Mutations in a nanobody modeled against TusD

The target was the sulfurtransferase complex subunit TusD from Buchnera aphidicola.

Target sequence: MKFTIIVSSGIEKQGLISAYLFSYHLLKLKHKLIGVFFYSEGVLNSNSMILKKEKKLDVICKWEFLSNKFHFPLHICSNAGLRKGILSNVDAGILGFQEGNLRNSFQYSGLSEWFALVSKCDRMIHF

Starting nanobody, numbered sequentially like the target: QVQLVESGGGLVQSGDSLRLSCTASGRTSSIIMMGWYRQAPGKRRELVADIFENGITLYADSVKGRFTISRDNTKDTVYLQMNSLKPEDTAVYYCNAIDEDYLPEYWGKGTQVTVSS

Co-folded model of the target and the binder:
């Protein structure tokens, strides 16, 4: 079964950890995860400049490890990301900053990527 | 700390039903997932079913359509309704809970389910 996970939960919210655990368990059951899409407050999780608090920020590293191991993308909504101050290196350069704050393993995505995920998955789960 | 107490295991015949329950006590407001694992003799522990704080469930294919996980949020109790039991369902069933802090997984002591042919 093919899953898409939608994350709107921000930093330090239960929904972020629940989404990770659901993703981990579905992969253990040999389902396919075609992507994880962060939007609304969820885009803040892609900020590379958040000062680490022990344990809570480790969840993002666990997401990145899982994404790399099982080969699924971590998308962030580009409009929500930009509106909340999450910049790629390209956008940062255009705006006159030396570097962006989008974590390397996350990618900006728009409506076309979102529609592709929706059209290809059997189930879409929102956290 | 959270403690998990299972009940409802036993010896039954093939085709019978059982209902397992697991009650969480202690600091339970931060639990984000509860679930059931099982371990048959000589096999590794396997996931049977999960239920998340938003009500979403996940089942192993071997039990899908026969088992139903549910939760009574007012009592911090999770249930596993097991219908159409088969001898291959024979195992120790463990309740599991995961906190929002993620590090301590909580496990019950397990309850034996034996299905005779």
């Amino acid at each position: 079964m093919k899953f898409t996970i939608i994350v709107s939960s921000g930093i330090e919210k239960q929904g972020l950890i629940s989404a990770y655990l659901f993703s981990y368990h579905l992969l253990k059951l040999k389902h396919k995860l075609i992507g994880v899409f962060f939007y609304s407050e969820g885009v803040l999780n892609s900020n590379s400049m958040i000062l680490k608090k022990e344990k809570k920020l480790d969840v993002i590293c666990k997401w990145e490890f899982l994404s790399n191991k099982f080969h699924f993308p971590l998308h962030i909504c580009s409009n929500a990301g930009l509106r909340k101050g999450i910049l790629s290196n390209v956008d940062a350069g255009i705006l006159g900053f030396q570097e962006g704050n989008l974590r390397n393993s996350f990618q900006y995505s728009g409506l076309s990527e979102w529609f592709a995920l929706v059209s290809k998955c059997d189930r879409m789960i929102h956290f | 700390q959270v403690q998990l107490v299972e009940s409802g295991g036993g010896l039954v015949q093939s085709g019978d039903s059982l209902r397992l329950s697991c009650t969480a006590s202690g600091r339970t407001s931060s639990i984000i997932m509860m679930g059931w694992y099982r371990q048959a003799p000589g096999k590794r522990r396997e996931l049977v079913a999960d239920i998340f704080e938003n009500g979403i469930t996940l089942y192993a294919d071997s039990v899908k359509g026969r088992f139903t996980i549910s939760r009574d949020n007012t009592k911090d109790t999770v249930y596993l309704q097991m219908n159409s039991l088969k001898p291959e369902d024979t195992a120790v069933y463990y309740c599991n809970a995961i906190d929002e802090d993620y590090l301590p997984e909580y496990w019950g002591k397990g309850t034996q389910v034996t299905v005779s042919s």

All structures were computer models, and the binding outcomes drawn from them were predictions rather than measurements.

Trial 1. Leucine in place of Phe52, in the nanobody's CDR2 loop, was predicted to be harmful. The phenylalanine ring had rested against Ser18, Leu21 and Phe22 on a target helix, and the variant could not be placed reliably. Leucine is also hydrophobic, but being smaller and branched it may have covered this patch less well in this sequence. The starting design remained the parent sequence.

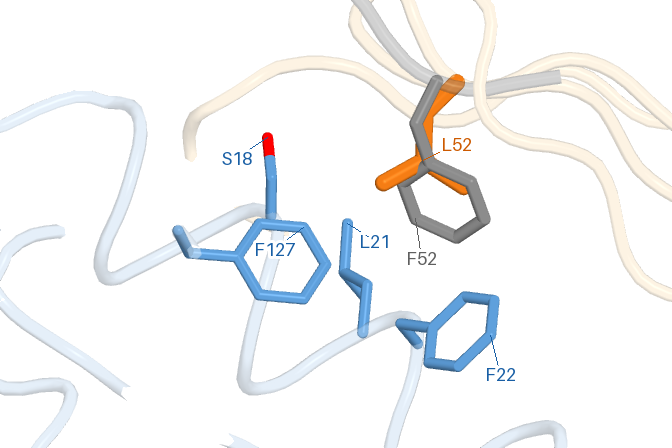
Leucine in place of Phe52 near target Ser18, Leu21, Phe22 and Phe127, with the old side chain gray, the new one orange and target residues blue. Dashes in these pictures mark polar contacts in a single prediction; the discussion ignores those that don't recur across predictions.

Trial 2. Proline in place of Glu100, in CDR3, was predicted to stabilize the complex. Glutamate had formed a hydrogen bond with target Gln14. Proline lost the bond but kept the packing, and neighboring binder Asp101 came into contact with target Lys55. Removing a charge or stiffening the loop may have outweighed the lost bond. This variant became the parent sequence.

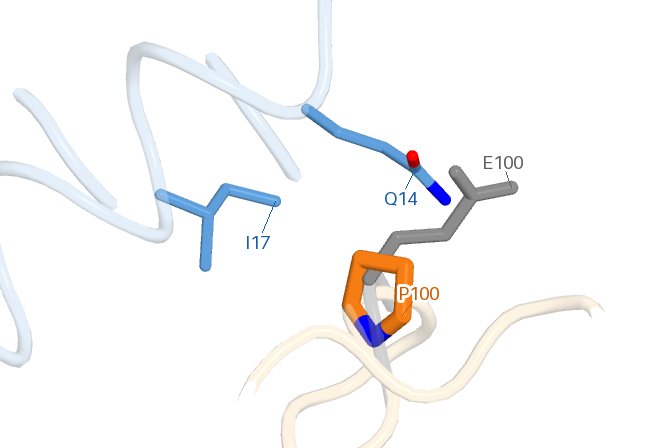
Proline in place of Glu100, with target Gln14 and Ile17.

Trial 3. Glutamate in place of Asp50 and phenylalanine in place of Leu58, both in CDR2, together with asparagine in place of Asp101 in CDR3, were predicted to be very harmful. Asp50 had hydrogen-bonded to target His25, Leu58 had nestled among target Phe22, His25, Leu26 and Leu29, and Asp101 had touched target Lys55. The variant had no dependable binding arrangement. A longer acid, a bulkier hydrophobe or the loss of a charge beside lysine could each have contributed, and none was kept.

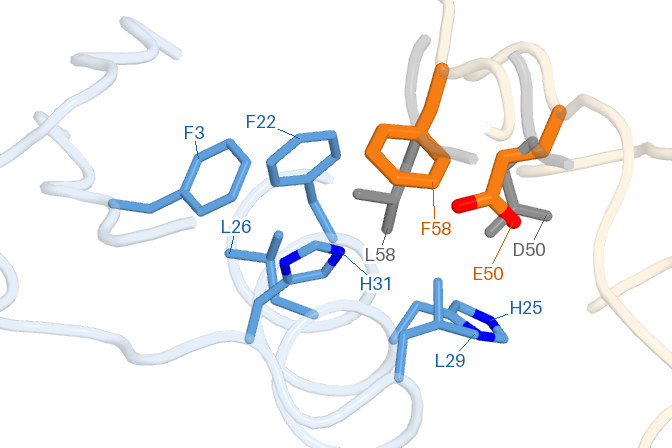
Phenylalanine in place of Leu58 and glutamate in place of Asp50, with target Phe3, Phe22, His25, Leu26, Leu29 and His31.

Trial 4. Serine in place of Asn54, in CDR2, was predicted to be harmless, though of no benefit. Asparagine had only grazed target His126 and Phe127, and serine made no consistent contact. Nearby, binder Ile56 reached target Phe127 while binder Glu53 lost its hydrogen bond to target Ser18. Binder Pro100 also shifted from target Gln14 to Ile17. Exchanging small, neutral side chains at the rim apparently mattered little, and the parent sequence stayed the same.

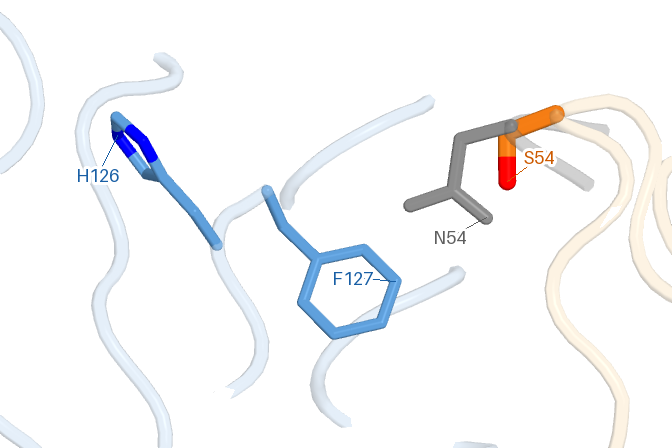
Serine in place of Asn54, with target His126 and Phe127.

Trial 5. Leucine in place of Phe52, now alongside Pro100, was predicted to destabilize the complex. The ring's contacts with target Ser18, Leu21 and Phe22 again gave way to an uncertain placement. The proline in CDR3 evidently did not make the smaller side chain acceptable, so Phe52 was retained.

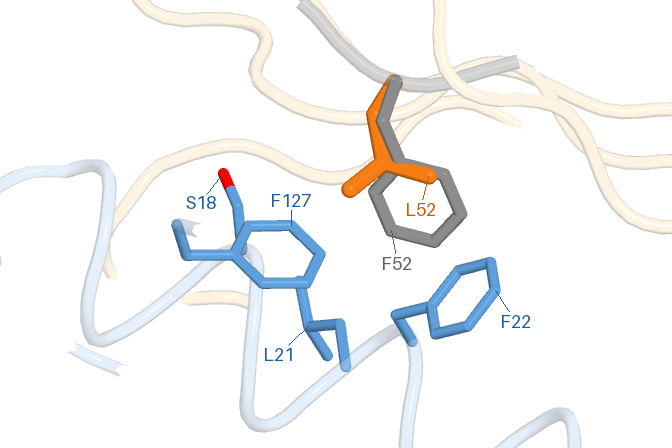
Leucine in place of Phe52, with target Ser18, Leu21, Phe22 and Phe127.

Trial 6. The CDR3 pair of tyrosine in place of Pro100 and aspartate in place of Pro104 was predicted to be helpful. Whereas proline had touched only target Gln14, tyrosine lay along Lys13, Gln14 and Ile17 and hydrogen-bonded to the backbone of Glu12. Position 104 stayed clear of the target. Binder Met33, Leu47 and Leu103 gained contacts with target Leu21, Lys28 and Tyr20, respectively. Binder Lys64 no longer sat near the like-charged target Arg123, although binder Asp101 left target Lys55. Tyrosine's broad ring and hydroxyl offered a plausible explanation, but replacing Pro104 could also have reshaped the loop. Both mutations entered the parent sequence.

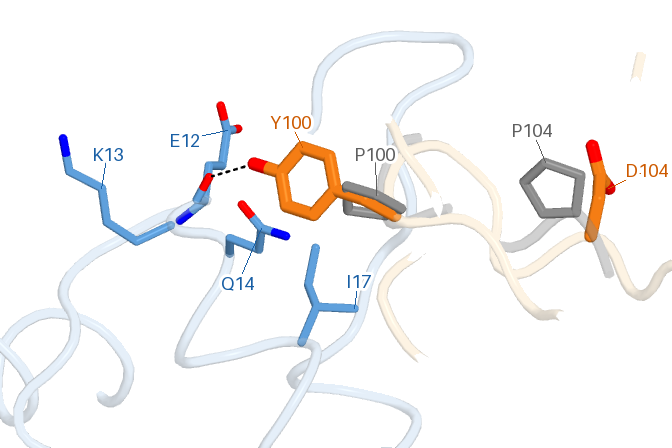
Tyrosine in place of Pro100 and aspartate in place of Pro104, with target Glu12, Lys13, Gln14 and Ile17.

Trial 7. Aspartate in place of Asn54 was predicted to destabilize the complex severely. Asparagine had merely brushed target Phe127, so lost contact could hardly explain why the variant lacked a reliable position. Since neutral serine had been tolerated, the negative charge was the likelier cause, perhaps because it lay near the aromatic ring and terminal carboxylate of Phe127. The mutation was dropped.

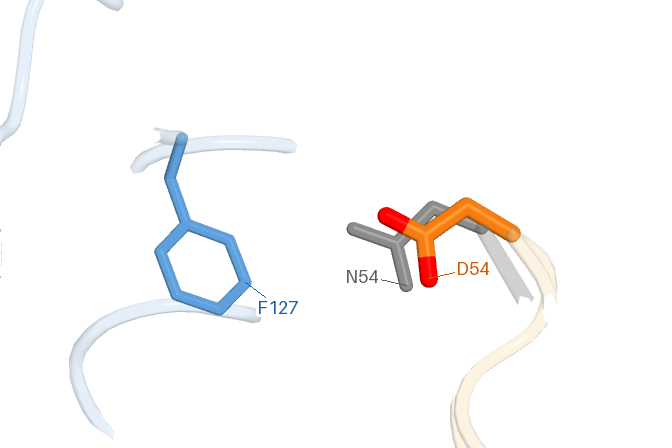
Aspartate in place of Asn54 near target Phe127, with the variant laid onto the pose of the parent sequence.

Trial 8. Leucine in place of Ile56 in CDR2, combined with glutamate in place of Tyr100, was predicted to be harmful. Leucine kept the contact with target Phe22 but traded Ile125 for Phe127. Glutamate lost tyrosine's bond to the target Glu12 backbone and only skimmed Gln14 and Ile17, while binder Met33 parted from target Leu21. An acid may have been poorly suited to a site near target Glu12 and Ile17, consistent with trial 2, but its effect was not separated from that of Leu56. Neither mutation was kept.

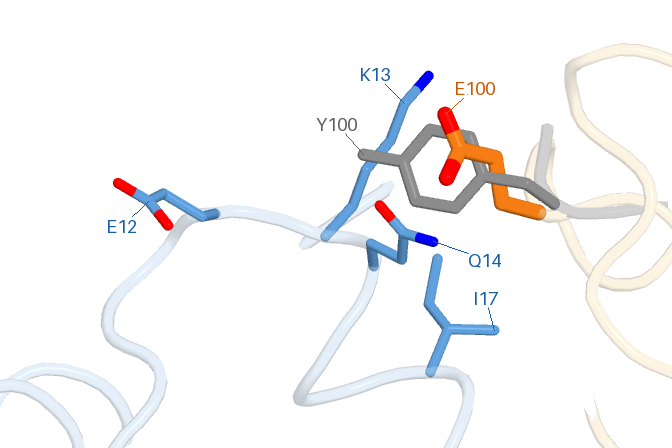
Glutamate in place of Tyr100, with target Glu12, Lys13, Gln14 and Ile17.

Trial 9. Aspartate in place of Met33, in CDR1, and leucine in place of Phe52 were together predicted to be strongly harmful. Methionine had lain against target Leu21 and His25, and phenylalanine against Leu21 and Phe22. The variant settled into no trustworthy arrangement. A short, charged side chain beside target Leu21 would be costly to bury, which may have added to the penalty seen earlier with Leu52. The parent sequence was unchanged.

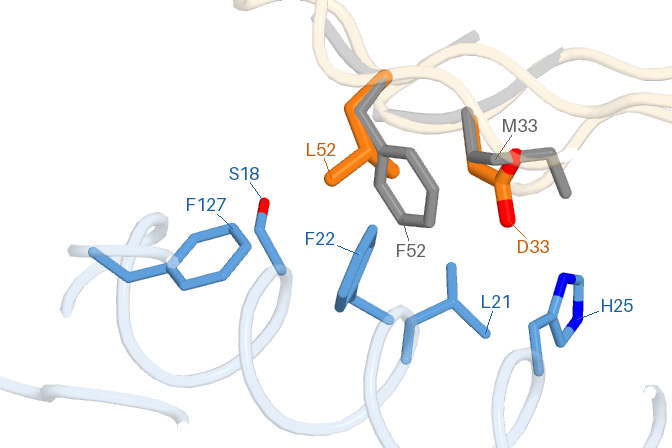
Leucine in place of Phe52 and aspartate in place of Met33, laid onto the pose of the parent sequence, with target Ser18, Leu21, Phe22, His25 and Phe127.

Trial 10. A large destabilization was predicted for leucine in place of Ile98 with alanine in place of Leu103, both in CDR3. Ile98 had pressed against target Leu21, and Leu103 against target Ile17, Tyr20 and Leu57. The variant could not be positioned with confidence. Alanine probably left too little side chain to cover that hydrophobic surface, though the altered branching at position 98 may also have mattered. Both mutations were discarded.

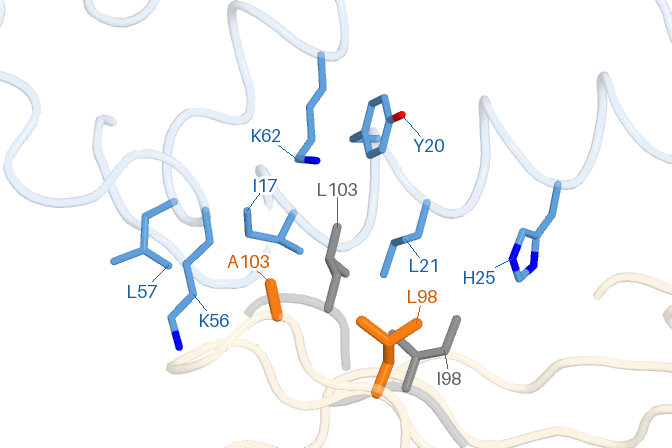
Alanine in place of Leu103 and leucine in place of Ile98, with target Ile17, Tyr20, Leu21, His25, Leu57 and Lys62.

Trial 11. Serine in place of Asp50 and asparagine in place of Thr57, both in CDR2, were predicted to destabilize the complex. Serine remained at the fringe of target His25 without aspartate's hydrogen bond, and asparagine lost threonine's faint contact with target Phe22. Binder Met33, Leu47 and Leu103 also slipped from target Leu21, Lys28 and Ile17, respectively. A carboxylate is a good partner for histidine, so its removal was a plausible cause, although it was not tested alone. The pair was not carried forward.

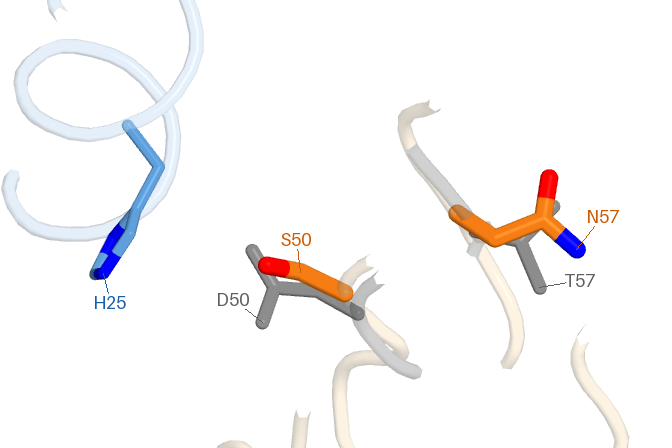
Serine in place of Asp50 and asparagine in place of Thr57, with target His25.

Trial 12. Phenylalanine in place of Leu58, this time alone, was predicted to be very harmful. Leucine had fitted among target Phe3, Phe22, His25, Leu26 and Leu29, whereas the variant had no well-defined placement. The pocket was probably too tight for a rigid aromatic ring, and this mutation could have been enough to account for trial 3. Leu58 was retained.

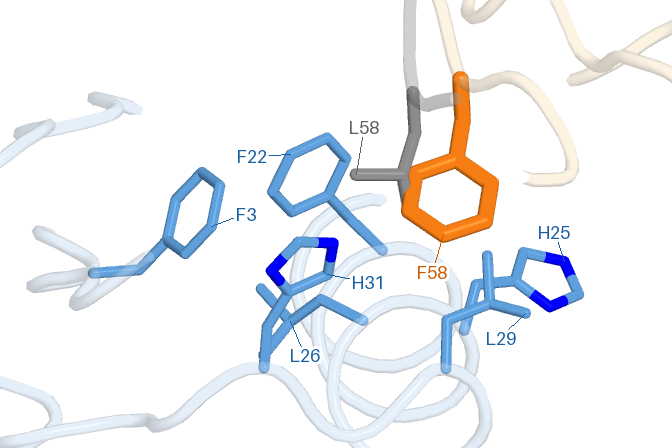
Phenylalanine in place of Leu58, with target Phe3, Phe22, His25, Leu26, Leu29 and His31.

Trial 13. Leucine in place of Phe52, paired with serine in place of Glu53 in CDR2, was predicted to stabilize the complex. Leucine kept the contact with target Phe22 and exchanged Leu21 for Phe127, which binder Ile56 also reached. Glutamate had been only marginally in touch with target Gln14 and Ser18, and serine stayed clear. Binder Ile32 moved from target Leu21 to Ser18, and binder Leu103 from target Ile17 to Leu21. A small, uncharged neighbor may have let leucine settle toward Phe127. However, CDR3 had also changed since leucine was last tried alone, so serine could not be given sole credit. Both mutations joined the parent sequence.

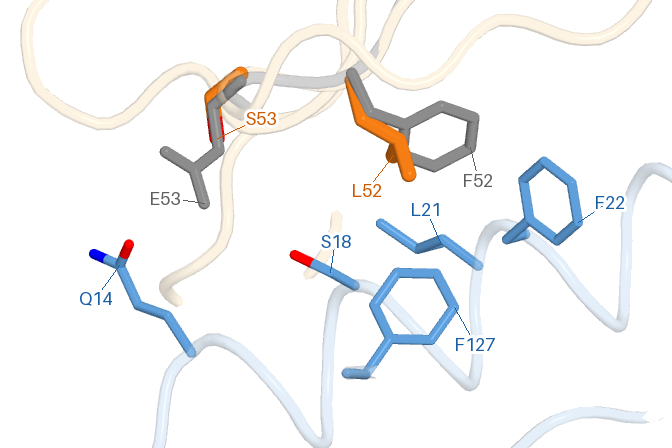
Leucine in place of Phe52 and serine in place of Glu53, with target Gln14, Ser18, Leu21, Phe22 and Phe127.

Trial 14. Glutamate in place of Asp99, in CDR3, was predicted to leave stability essentially unchanged. Neither acid engaged the target consistently, and the only new contact was between binder Leu52 and target Ser18. Lengthening a side chain away from the interface while preserving its charge apparently had little consequence. The parent sequence kept Asp99.

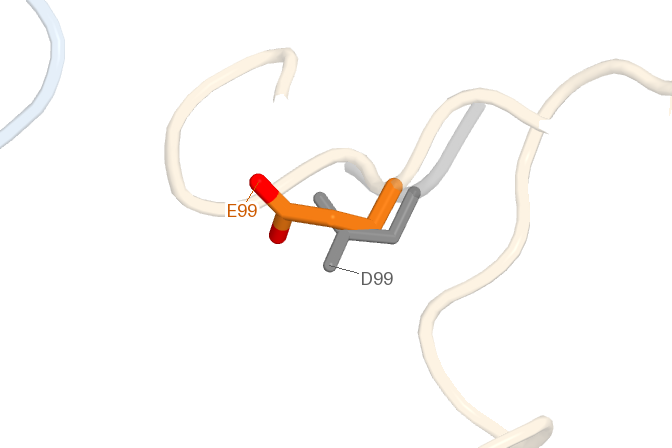
Glutamate in place of Asp99, with no target residue close enough to be drawn.

Trial 15. Serine in place of Asn54, tryptophan in place of Tyr59 at the end of CDR2, and glutamine in place of Tyr100 were jointly predicted to be helpful. Tryptophan preserved the backbone hydrogen bond to target His31 and added contact with Arg123, whose charged group can interact favorably with a large aromatic ring. Tyr100 by then lay only against target Gln14, whereas glutamine hydrogen-bonded to it and touched Ile17, offering glutamate's reach without its charge. Serine gave up a faint contact with target Phe127, and binder Leu52 met target Ser18. Serine alone had made no difference earlier, which pointed toward the other mutations without distinguishing between them. All three were kept.

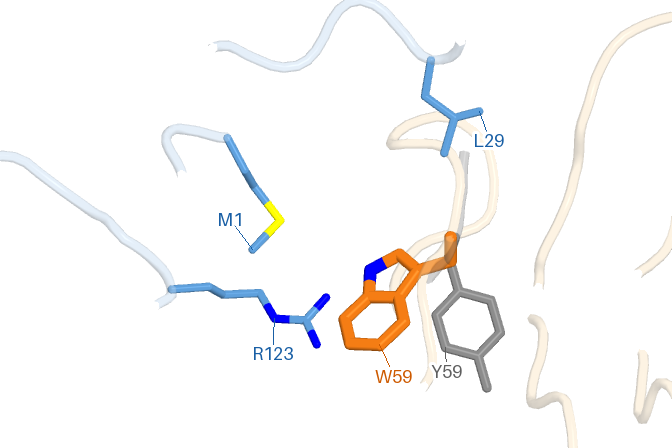
Tryptophan in place of Tyr59, with target Met1, Leu29 and Arg123.

The variant from trial 15 was the best overall, with a confidently modeled interface and a predicted stability far above that of the starting design. It carried Leu52, Ser53, Ser54, Trp59, Gln100 and Asp104.

Final sequence: QVQLVESGGGLVQSGDSLRLSCTASGRTSSIIMMGWYRQAPGKRRELVADILSSGITLWADSVKGRFTISRDNTKDTVYLQMNSLKPEDTAVYYCNAIDQDYLDEYWGKGTQVTVSS

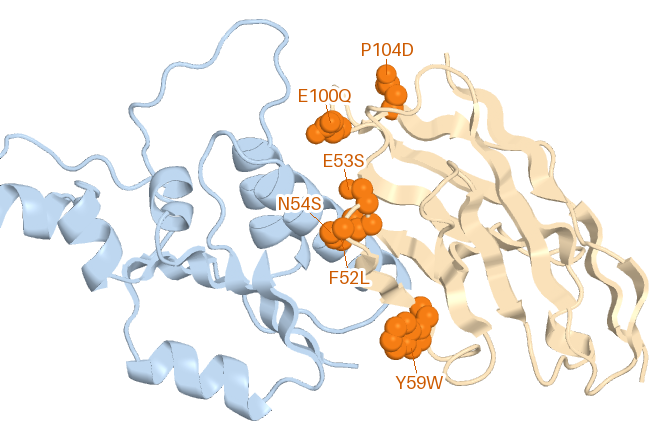
The whole final complex, with the target pale blue, the binder pale orange and side chains that differ from the start as orange spheres.

Overall, the predictions favored hydrophobic coverage of the target helix from Gln14 to Leu29, supplied by binder Ile32, Met33, Leu47, Ile98 and Leu103. They favored leucine at binder position 58, in the pocket beside target Phe22 and Leu26, with Leu52 and Ile56 bridging target Phe22 and Phe127. Leu52 was favored only together with Ser53 and the altered CDR3. Around this core, the preferred design placed Asp50 against target His25, a large aromatic at position 59 against target Arg123, and an uncharged residue at position 100 beside target Gln14. It also had hydrogen bonds from binder Tyr37 and Thr57 to target Lys28 and Arg123, respectively.

The clearest things to avoid, according to the predictions, were phenylalanine at binder position 58 and aspartate at position 54. Glutamate at position 100 was also disfavored. Aspartate at 33, alanine at 103 and replacements for Asp50 appeared only in combinations predicted to be harmful, so the evidence against each was less direct.